# Editing a nanobody against a Legionella D-lyxose ketol-isomerase

Target sequence, possibly a single domain of the enzyme: MDDSSFREIIAKDEDFLIFKLNIDKDTNLPNHKPKGQTTIIPIRGKGYLTKNGDKIEIKPGTAIGLTPNDTHCLVTETSLEVLVVEIL

Starting nanobody (VHH): QVQLVESGGGLVQAGGSLRLSCAASGSIYWFYIMGWYRQAPGKQRELVAAISVGGRTKYADSVKGRFTISRDNAKNTVYLQMNSLKPGDTAVYYCNLREFSGREPEDYWGQGTQVTVSS

The two are predicted to dock like this:
């Protein structure tokens, strides 16, 4: 399957992956533990992330670090366009 | 660590309808596609329909206008509404989850559910 229809790879090498994608309005993504250090950078839209019970606003101008040792849940309030940075 | 459970398959007469469901559980990376593939005896597995967390969909030409993929992201569940079924739709239907994580995407597959369309 051609993944370019569903996400845009911005940069990739052996140490990192940066990509962009959209998440639909009113999406609830529970039980996330990233495989490595991950940063989510909202470009457009809003929502919130729960990190170990702490609610963190997601909107342009924020950057949210996710670690493999923490449990994160994401809720979108609008359609959300995000840039995702993964350290491999 | 991702488990996919399909349901809704069965025997139906041509012109009929079925609705397949696939529930995903386990440690799921947020950025993924879910979809349906099918495989008839002696043929290669082929994409039927896929949907991303952004709501973007893709369909095989042979099912456009007859099949509709939808999702409940809160439950990590996708559905395939299959209308106007034809004998040529007979196959084992497999749920797929493809994660966009790490150096290479990862695919997870369900066990499959049989769909049989009689004439």
């Amino acid at each position: 399957m051609d993944d370019s229809s569903f996400r845009e790879i911005i940069a990739k090498d052996e140490d990192f992956l940066i990509f962009k994608l959209n998440i639909d309005k009113d999406t609830n993504l529970p039980n996330h533990k990233p495989k490595g250090q991950t940063t989510i950078i909202p470009i457009r839209g809003k929502g919130y992330l729960t990190k170990n019970g702490d609610k963190i606003e997601i909107k342009p101008g924020t950057a949210i670090g996710l670690t493999p040792n923490d449990t994160h849940c994401l809720v979108t309030e609008t359609s959300l366009e995000v840039l995702v940075v993964e350290i491999l | 660590q991702v488990q996919l459970v399909e349901s809704g398959g069965g025997l139906v007469q041509a012109g009929g309808s079925l609705r397949l469901s696939c529930a995903a559980s386990g440690s799921i990376y947020w950025f993924y596609i879910m979809g349906w593939y099918r495989q008839a005896p002696g043929k290669q597995r082929e994409l039927v329909a896929a949907i991303s967390v952004g709501g973007r969909t893709k369909y095989a030409d042979s099912v456009k206008g007859r099949f509709t993929i939808s999702r409940d992201n809160a439950k990590n569940t996708v559905y395939l509404q299959m209308n106007s079924l034809k004998p040529g739709d007979t196959a084992v239907y497999y749920c797929n989850l493809r994660e966009f994580s790490g150096r290479e995407p990862e695919d997870y597959w369900g066990q499959g559910t049989q769909v049989t369309v009689s004439s």

The site combined a hydrophobic patch on the target's strands (Phe19, Leu21, Ile40, Leu74, Val84), a short helix carrying Asp3 and Phe6, and polar neighbors including Asp24, His32, Lys35 and Glu86. Numbering runs sequentially along each chain, without an antibody scheme.

Nothing here was measured: all structures and outcomes came from computation. Each design was made from, and compared with, the best so far, called the parent.

## I33M + G54Y + F100A

Ile33 in CDR1 rested on target Met1 and Phe6, Gly54 in CDR2 paired its backbone with target Asn22, and Phe100 in CDR3 lay against target Asp3, Phe6 and Arg7. The design was a far poorer predicted binder, with no reliable placement. Two swaps altered side chains against the helix, but none could be blamed individually.

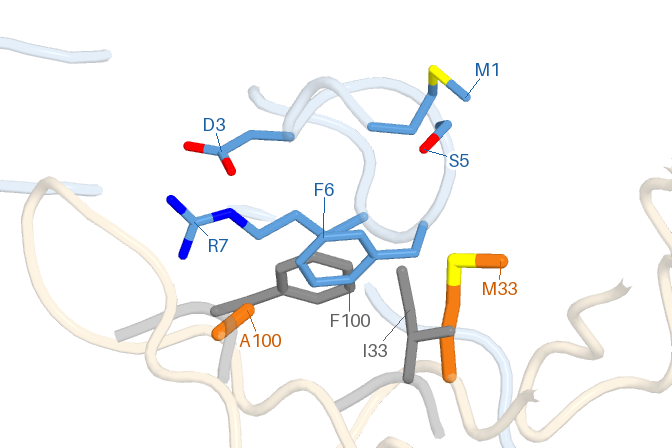
F100A and I33M near target Met1, Asp3, Phe6 and Arg7, with old side chains gray, new ones orange and target residues blue. Here and below, any dashes link polar atoms that lie close in one sampled model; the discussion ignores those that don't recur across predictions.

## G54P + E99I + G102S

Gly54 hydrogen-bonded to target Asn22. In CDR3, Glu99 formed a salt bridge with target Lys35, and Gly102's backbone bonded to target Glu86. Together the swaps were predicted to be very damaging, leaving the complex uncertain. Replacing two glycines may have restricted the backbone shapes those bonds required.

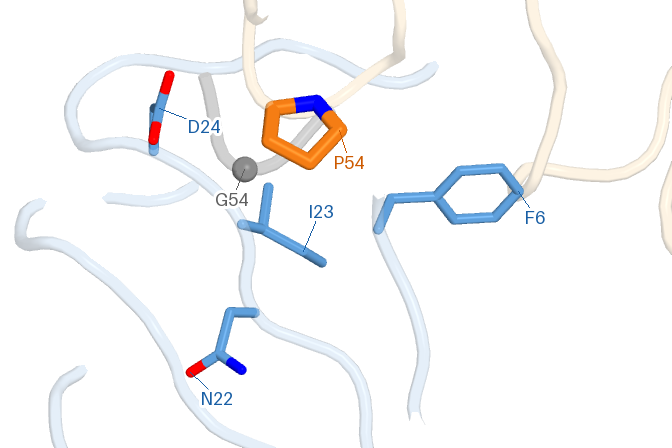
G54P beside target Asn22, Ile23 and Asp24.

## P105L

Pro105 in CDR3 only grazed target Asp3 and Arg7. Leucine made a much poorer predicted binder that could not be placed convincingly. Such light contacts did not explain the loss; a bulky, greasy side chain may have upset the loop's shape.

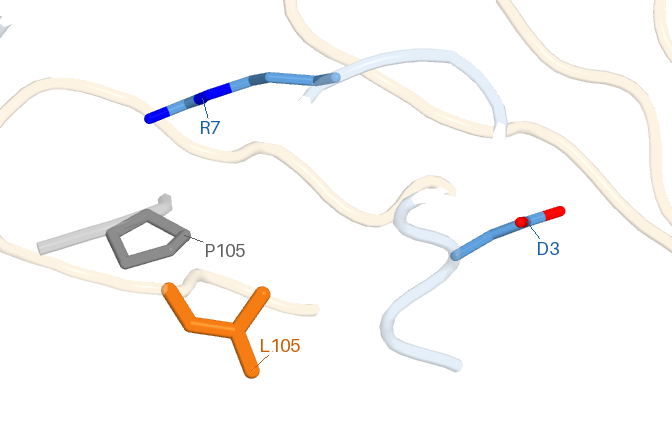
P105L near target Asp3 and Arg7.

## W30Q + R103Y + E104W

Trp30 in CDR1 nestled among target residues including Leu29, Ile40, Leu66, His72 and Leu74. In CDR3, Arg103 hydrogen-bonded to target Lys12 and Glu14, while Glu104 skimmed Lys12. The combination was predicted to be severely damaging, and no dependable complex emerged. Glutamine probably could not fill the indole's hydrophobic pocket, although it was not tested alone.

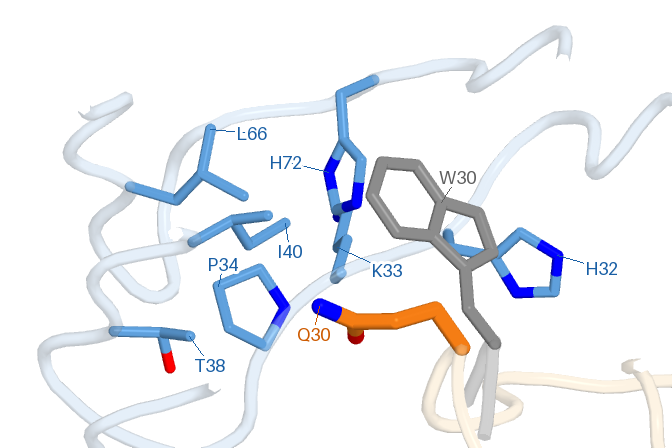
W30Q among target His32, Thr38, Ile40, Leu66 and His72.

## I33P

Ile33 leaned on target Met1 and Phe6. With proline, the nanobody was a far poorer predicted binder and found no settled position. Proline has a shorter reach and no backbone NH, so it may have weakened both this contact and the strand leaving CDR1.

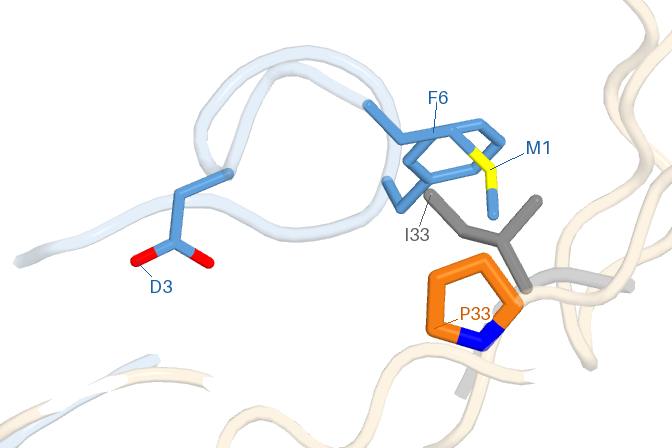
I33P beside target Met1, Asp3 and Phe6.

## A50R + S101E + G102D

Ala50 in CDR2 touched target Met1, while Ser101 and the Gly102 backbone hydrogen-bonded to target Glu86. These swaps were predicted to be highly damaging, with no trustworthy structure to inspect. Arginine may have been too large at 50, or two neighboring acids too much for the region around Glu86.

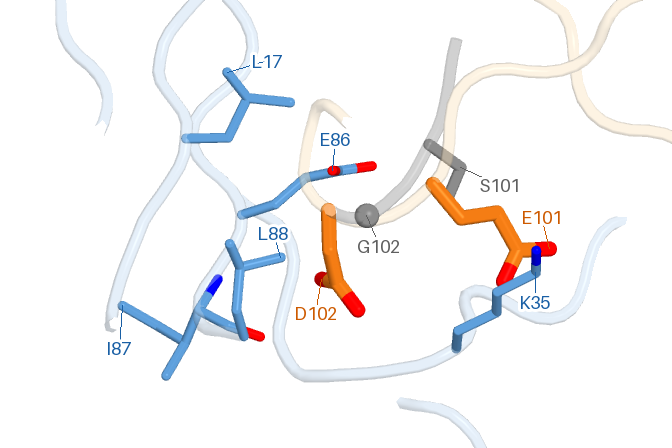
G102D and S101E overlaid on the parent's pose, near target Lys35 and Glu86.

## F100K

Phe100 covered Asp3, Phe6 and Arg7 on the target's helix. Lysine gave a much poorer predicted binder of uncertain orientation. The flat ring probably supplied packing that a flexible, charged chain could not, even with an aspartate nearby.

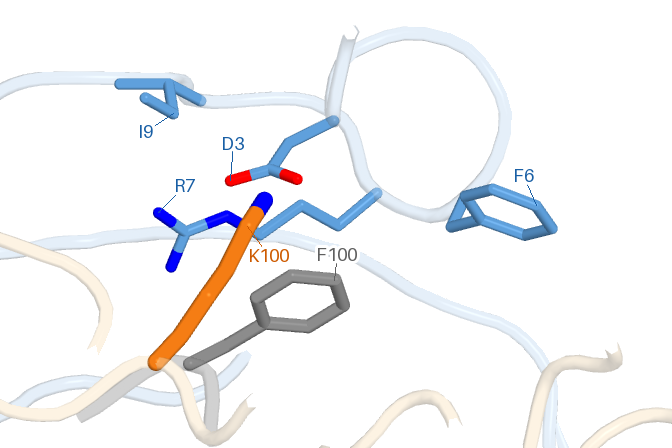
F100K overlaid on the parent's pose, near target Asp3, Phe6 and Arg7.

## F31L

Phe31 in CDR1 sat against target Phe19, Leu21, Ile40 and Val84. The swap was predicted to be damaging. Leucine kept Phe19 and Leu21 and gained Phe6, but no longer reached the other two. Neighboring Trp30 also lost its hydrogen bond to target Leu29, suggesting that the loop had resettled less favorably.

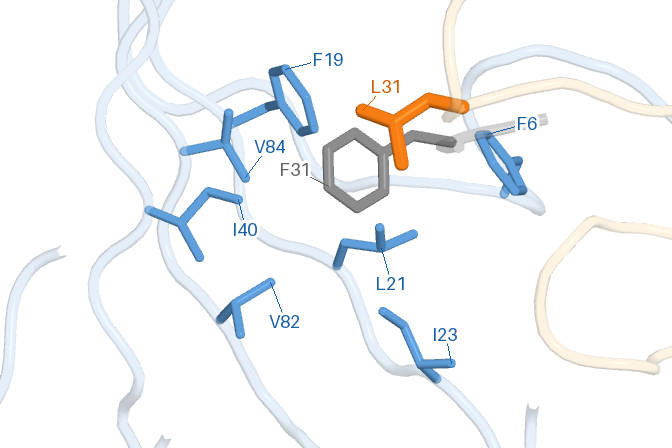
F31L among target Phe6, Phe19, Leu21, Ile40 and Val84.

## I33T + S101D + P105L

Ile33 contacted target Met1 and Phe6, Ser101 bonded to target Glu86, and Pro105 brushed the helix. This was a far poorer predicted binder, without a credible binding arrangement. P105L had been very damaging alone, so little could be learned about its companions.

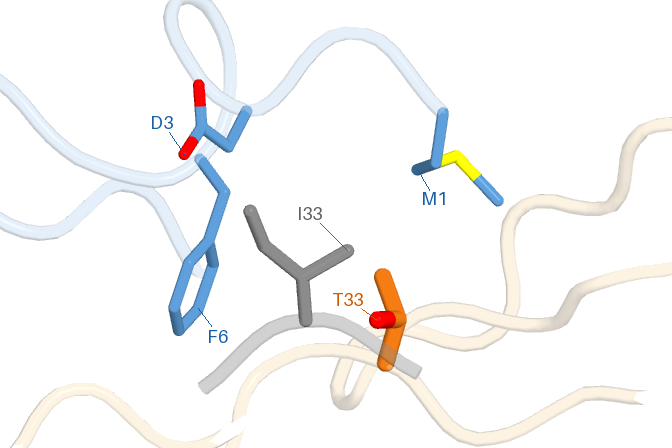
I33T beside target Met1, Asp3 and Phe6.

## V53S

Val53 in CDR2 made a backbone hydrogen bond with target Asp24. Serine was predicted to be advantageous, and this design became the parent. Ser53 only brushed target Thr27 and Leu29, but Gly54 took up the bond to Asp24, and framework Arg71 and Asn73 formed new bonds to target Thr27 and Asn28, respectively. A small polar residue may have let the loop and framework settle better along this edge.

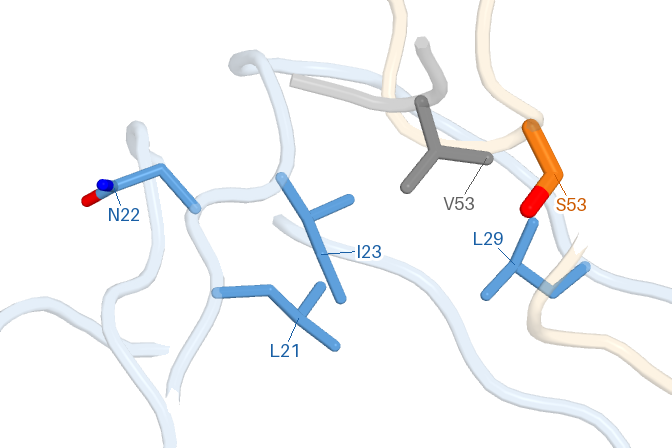
V53S near target Leu21, Asn22, Ile23 and Leu29.

## F31N + S52N + S101E

Phe31 occupied the hydrophobic patch, Ser52 in CDR2 rested on target Phe6, and Ser101 now only grazed target Lys35 and Glu86. The design was a better predicted binder, and all three swaps were carried forward.

The nanobody shifted on the target. Asn31 retained Phe19 and Leu21, Asn52 added a hydrogen bond to Phe6's backbone, and Glu101 bonded to target His32 and the backbone of Lys35, whose positive charge suits an acid. These polar links may have outweighed the lost ring, though no swap was isolated. S101E had earlier appeared in a damaging combination, which showed how little a group's outcome says about one member.

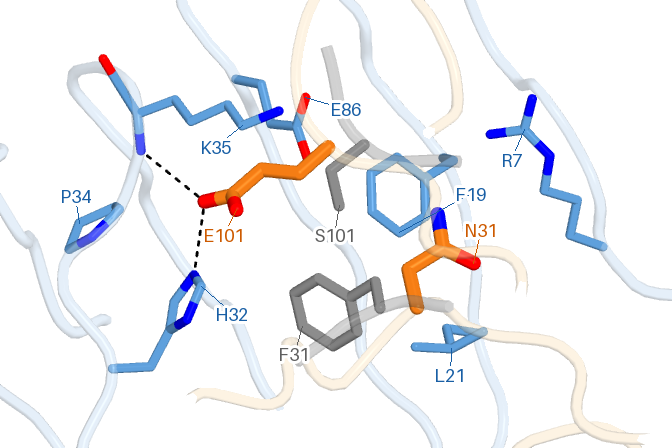
F31N and S101E with target Phe19, Leu21, His32, Lys35 and Glu86.

## E104D

Glu104 had no lasting contact with the target. Aspartate was predicted to be tolerated, with essentially no change, and the parent was retained. It just reached target Lys35; shortening an exposed acid probably altered little.

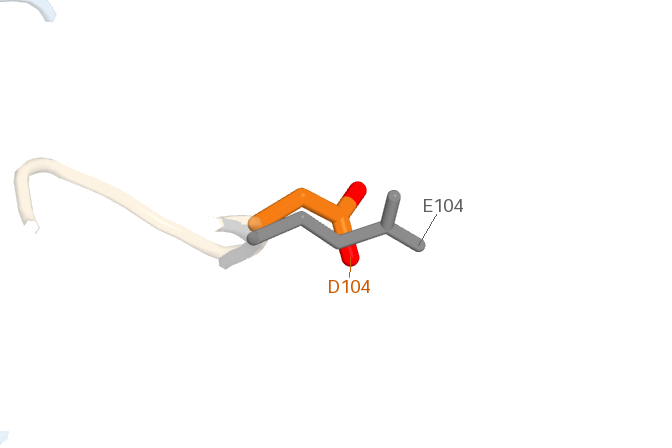
E104D, with no target residue near enough to draw.

## Y32W + G54A + G55R

Tyr32 in CDR1 made no consistent target contact, Gly54 bonded to the backbone of target Asn22, and Gly55 skimmed target Asp24. The result was a much poorer predicted binder. Trp32 grazed target Leu29 and Arg55 gained a salt bridge with Asp24, but Ala54 touched Asn22 without the backbone bond, and Trp30 lost target Leu21 and Thr38. The new charge pair apparently could not offset the disturbed fit.

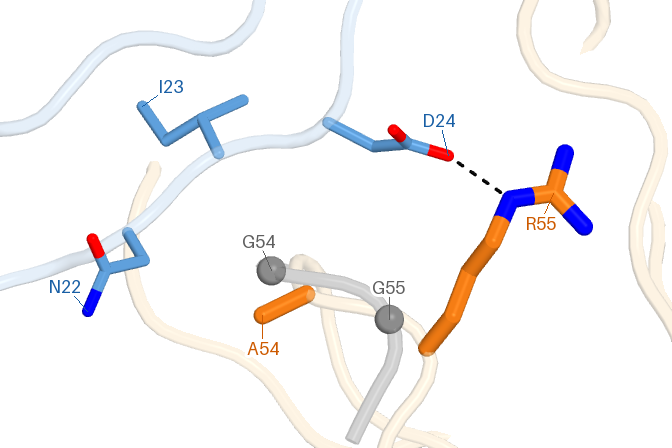
G54A and G55R beside target Asn22, Ile23 and Asp24.

## I28V

Ile28 in CDR1 lay against target Leu29. Removing one carbon was predicted to be very damaging. Valine made only glancing contact with target Leu29 and His32, while Tyr29 lost its packing against target Glu86 and Trp30 lost target Val84. Isoleucine's extra length may have braced the whole loop.

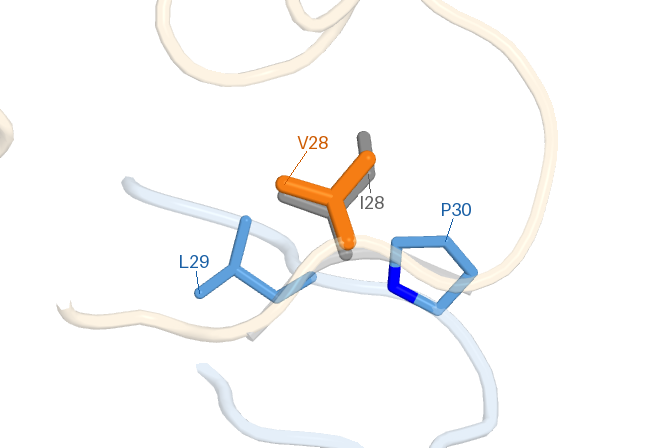
I28V beside target Leu29 and Pro30.

## N31Y + I33E + E101R

Asn31 touched target Phe19 and Leu21, Ile33 met target Phe6, and Glu101 bonded to target His32 and Lys35. The trio produced a far poorer predicted binder. Tyr31 reached the backbone of target Phe6 and Arg7, and Glu33 stayed against Phe6. Arg101, however, lost the glutamate's hydrogen bonds and put positive charge beside Lys35, while Trp30 lost target Leu21 and Thr38. Either loss could have contributed.

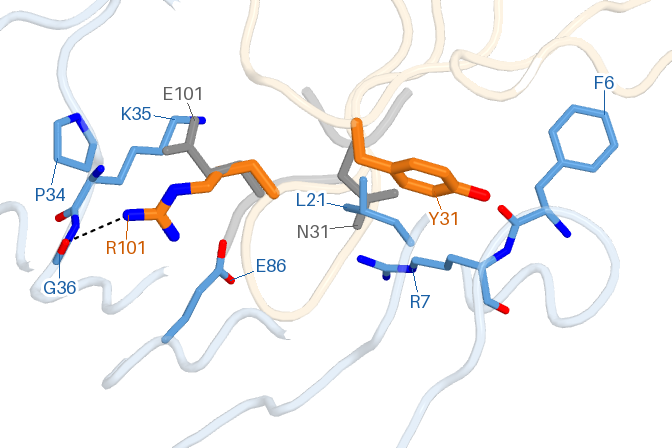
E101R and N31Y with target Phe6, Arg7, Leu21, Lys35 and Glu86.

## R56D + E99S + P105S

Arg56 in CDR2 bonded to the backbone of target Ser5 and touched Phe6. Glu99 now merely brushed target His32, and Pro105 had no persistent contact. The swaps were predicted to be advantageous and joined the parent.

Asp56 kept Phe6 without the Ser5 bond, and neither serine held onto the target. Elsewhere, Ala50 regained target Met1 and Asn73 bonded to target Asp24, while Phe100 lost target Arg7. These contacts did not clearly explain the gain, which may have been indirect.

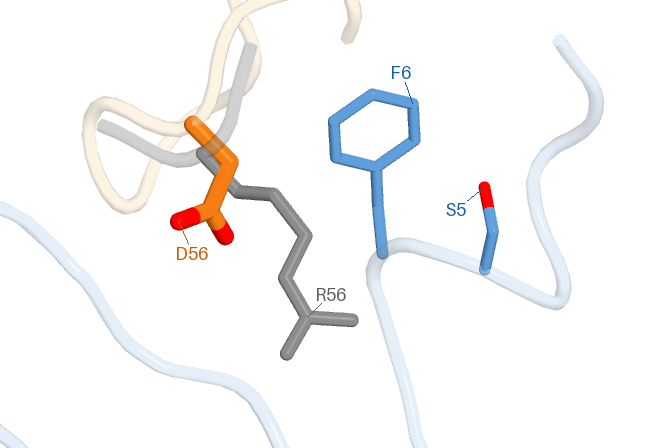
R56D beside target Ser5 and Phe6.

## S27R + I33P + R103D

Ser27 in CDR1 hydrogen-bonded to target His32, Ile33 touched target Met1 and Phe6, and Arg103 bonded to the backbone of target Glu14 and lay against Leu88. This much poorer predicted binder had no well-defined placement. I33P, very damaging alone in the starting design, may have sufficed, and Asp103 could also have been repelled by Glu14.

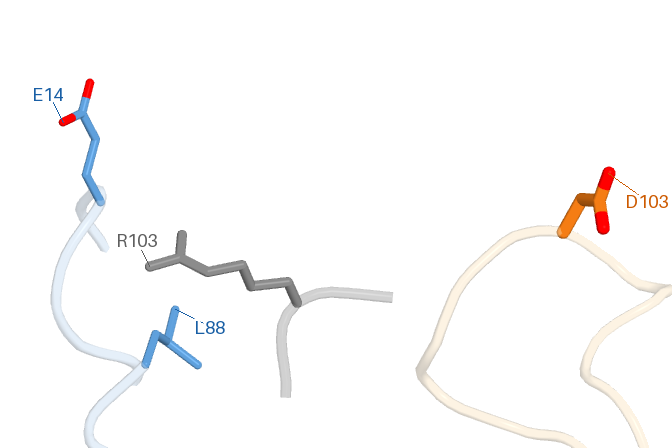
R103D overlaid on the parent's pose, near target Glu14 and Leu88.

## The best design and what the target favors

The best design carried F31N + S52N + V53S + R56D + E99S + S101E + P105S. It was a far better predicted binder than the start, with a confidently modelled interface.

Final sequence: QVQLVESGGGLVQAGGSLRLSCAASGSIYWNYIMGWYRQAPGKQRELVAAINSGGDTKYADSVKGRFTISRDNAKNTVYLQMNSLKPGDTAVYYCNLRSFEGRESEDYWGQGTQVTVSS

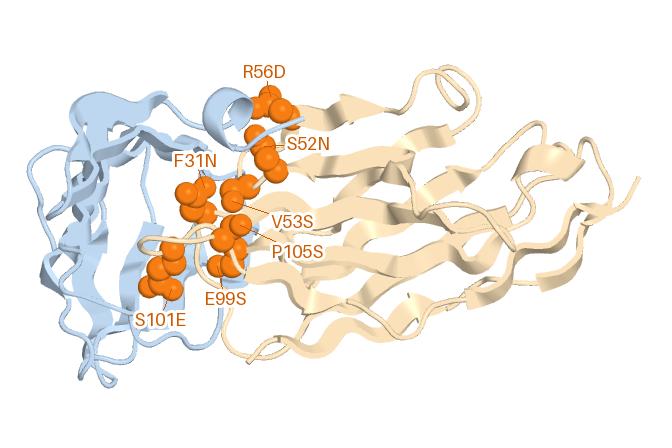
The final complex, with the target pale blue, the nanobody pale orange and side chains changed from the start as orange spheres.

The predictions favored a large aromatic anchor, Trp30, in the target pocket lined by Leu21, Ile40, Leu66, Leu74 and Val84. They also favored hydrophobic supports: Ile28 against target Leu29, Ile33 against target Met1 and Phe6, and Phe100 on the helix at Asp3.

Around that core, they favored polar fits. Small Ser53 and Gly54 paired their backbones with target Asp24 and Asn22, with framework Arg71 and Asn73 also holding Asp24. In CDR3, Glu101 met target His32 and Lys35, Glu106 formed a salt bridge with Lys35, and Gly102's backbone bonded to target Glu86. Asn31, Asn52, Asp56, Ser99 and Ser105, like Glu101, were supported only in combination.

The clearest swaps to avoid, each predicted to be damaging alone, were valine at 28, leucine at 31 or 105, proline at 33 and lysine at 100. Replacing Trp30, Gly54 or Gly102 also looked risky, although that evidence came only from combined swaps.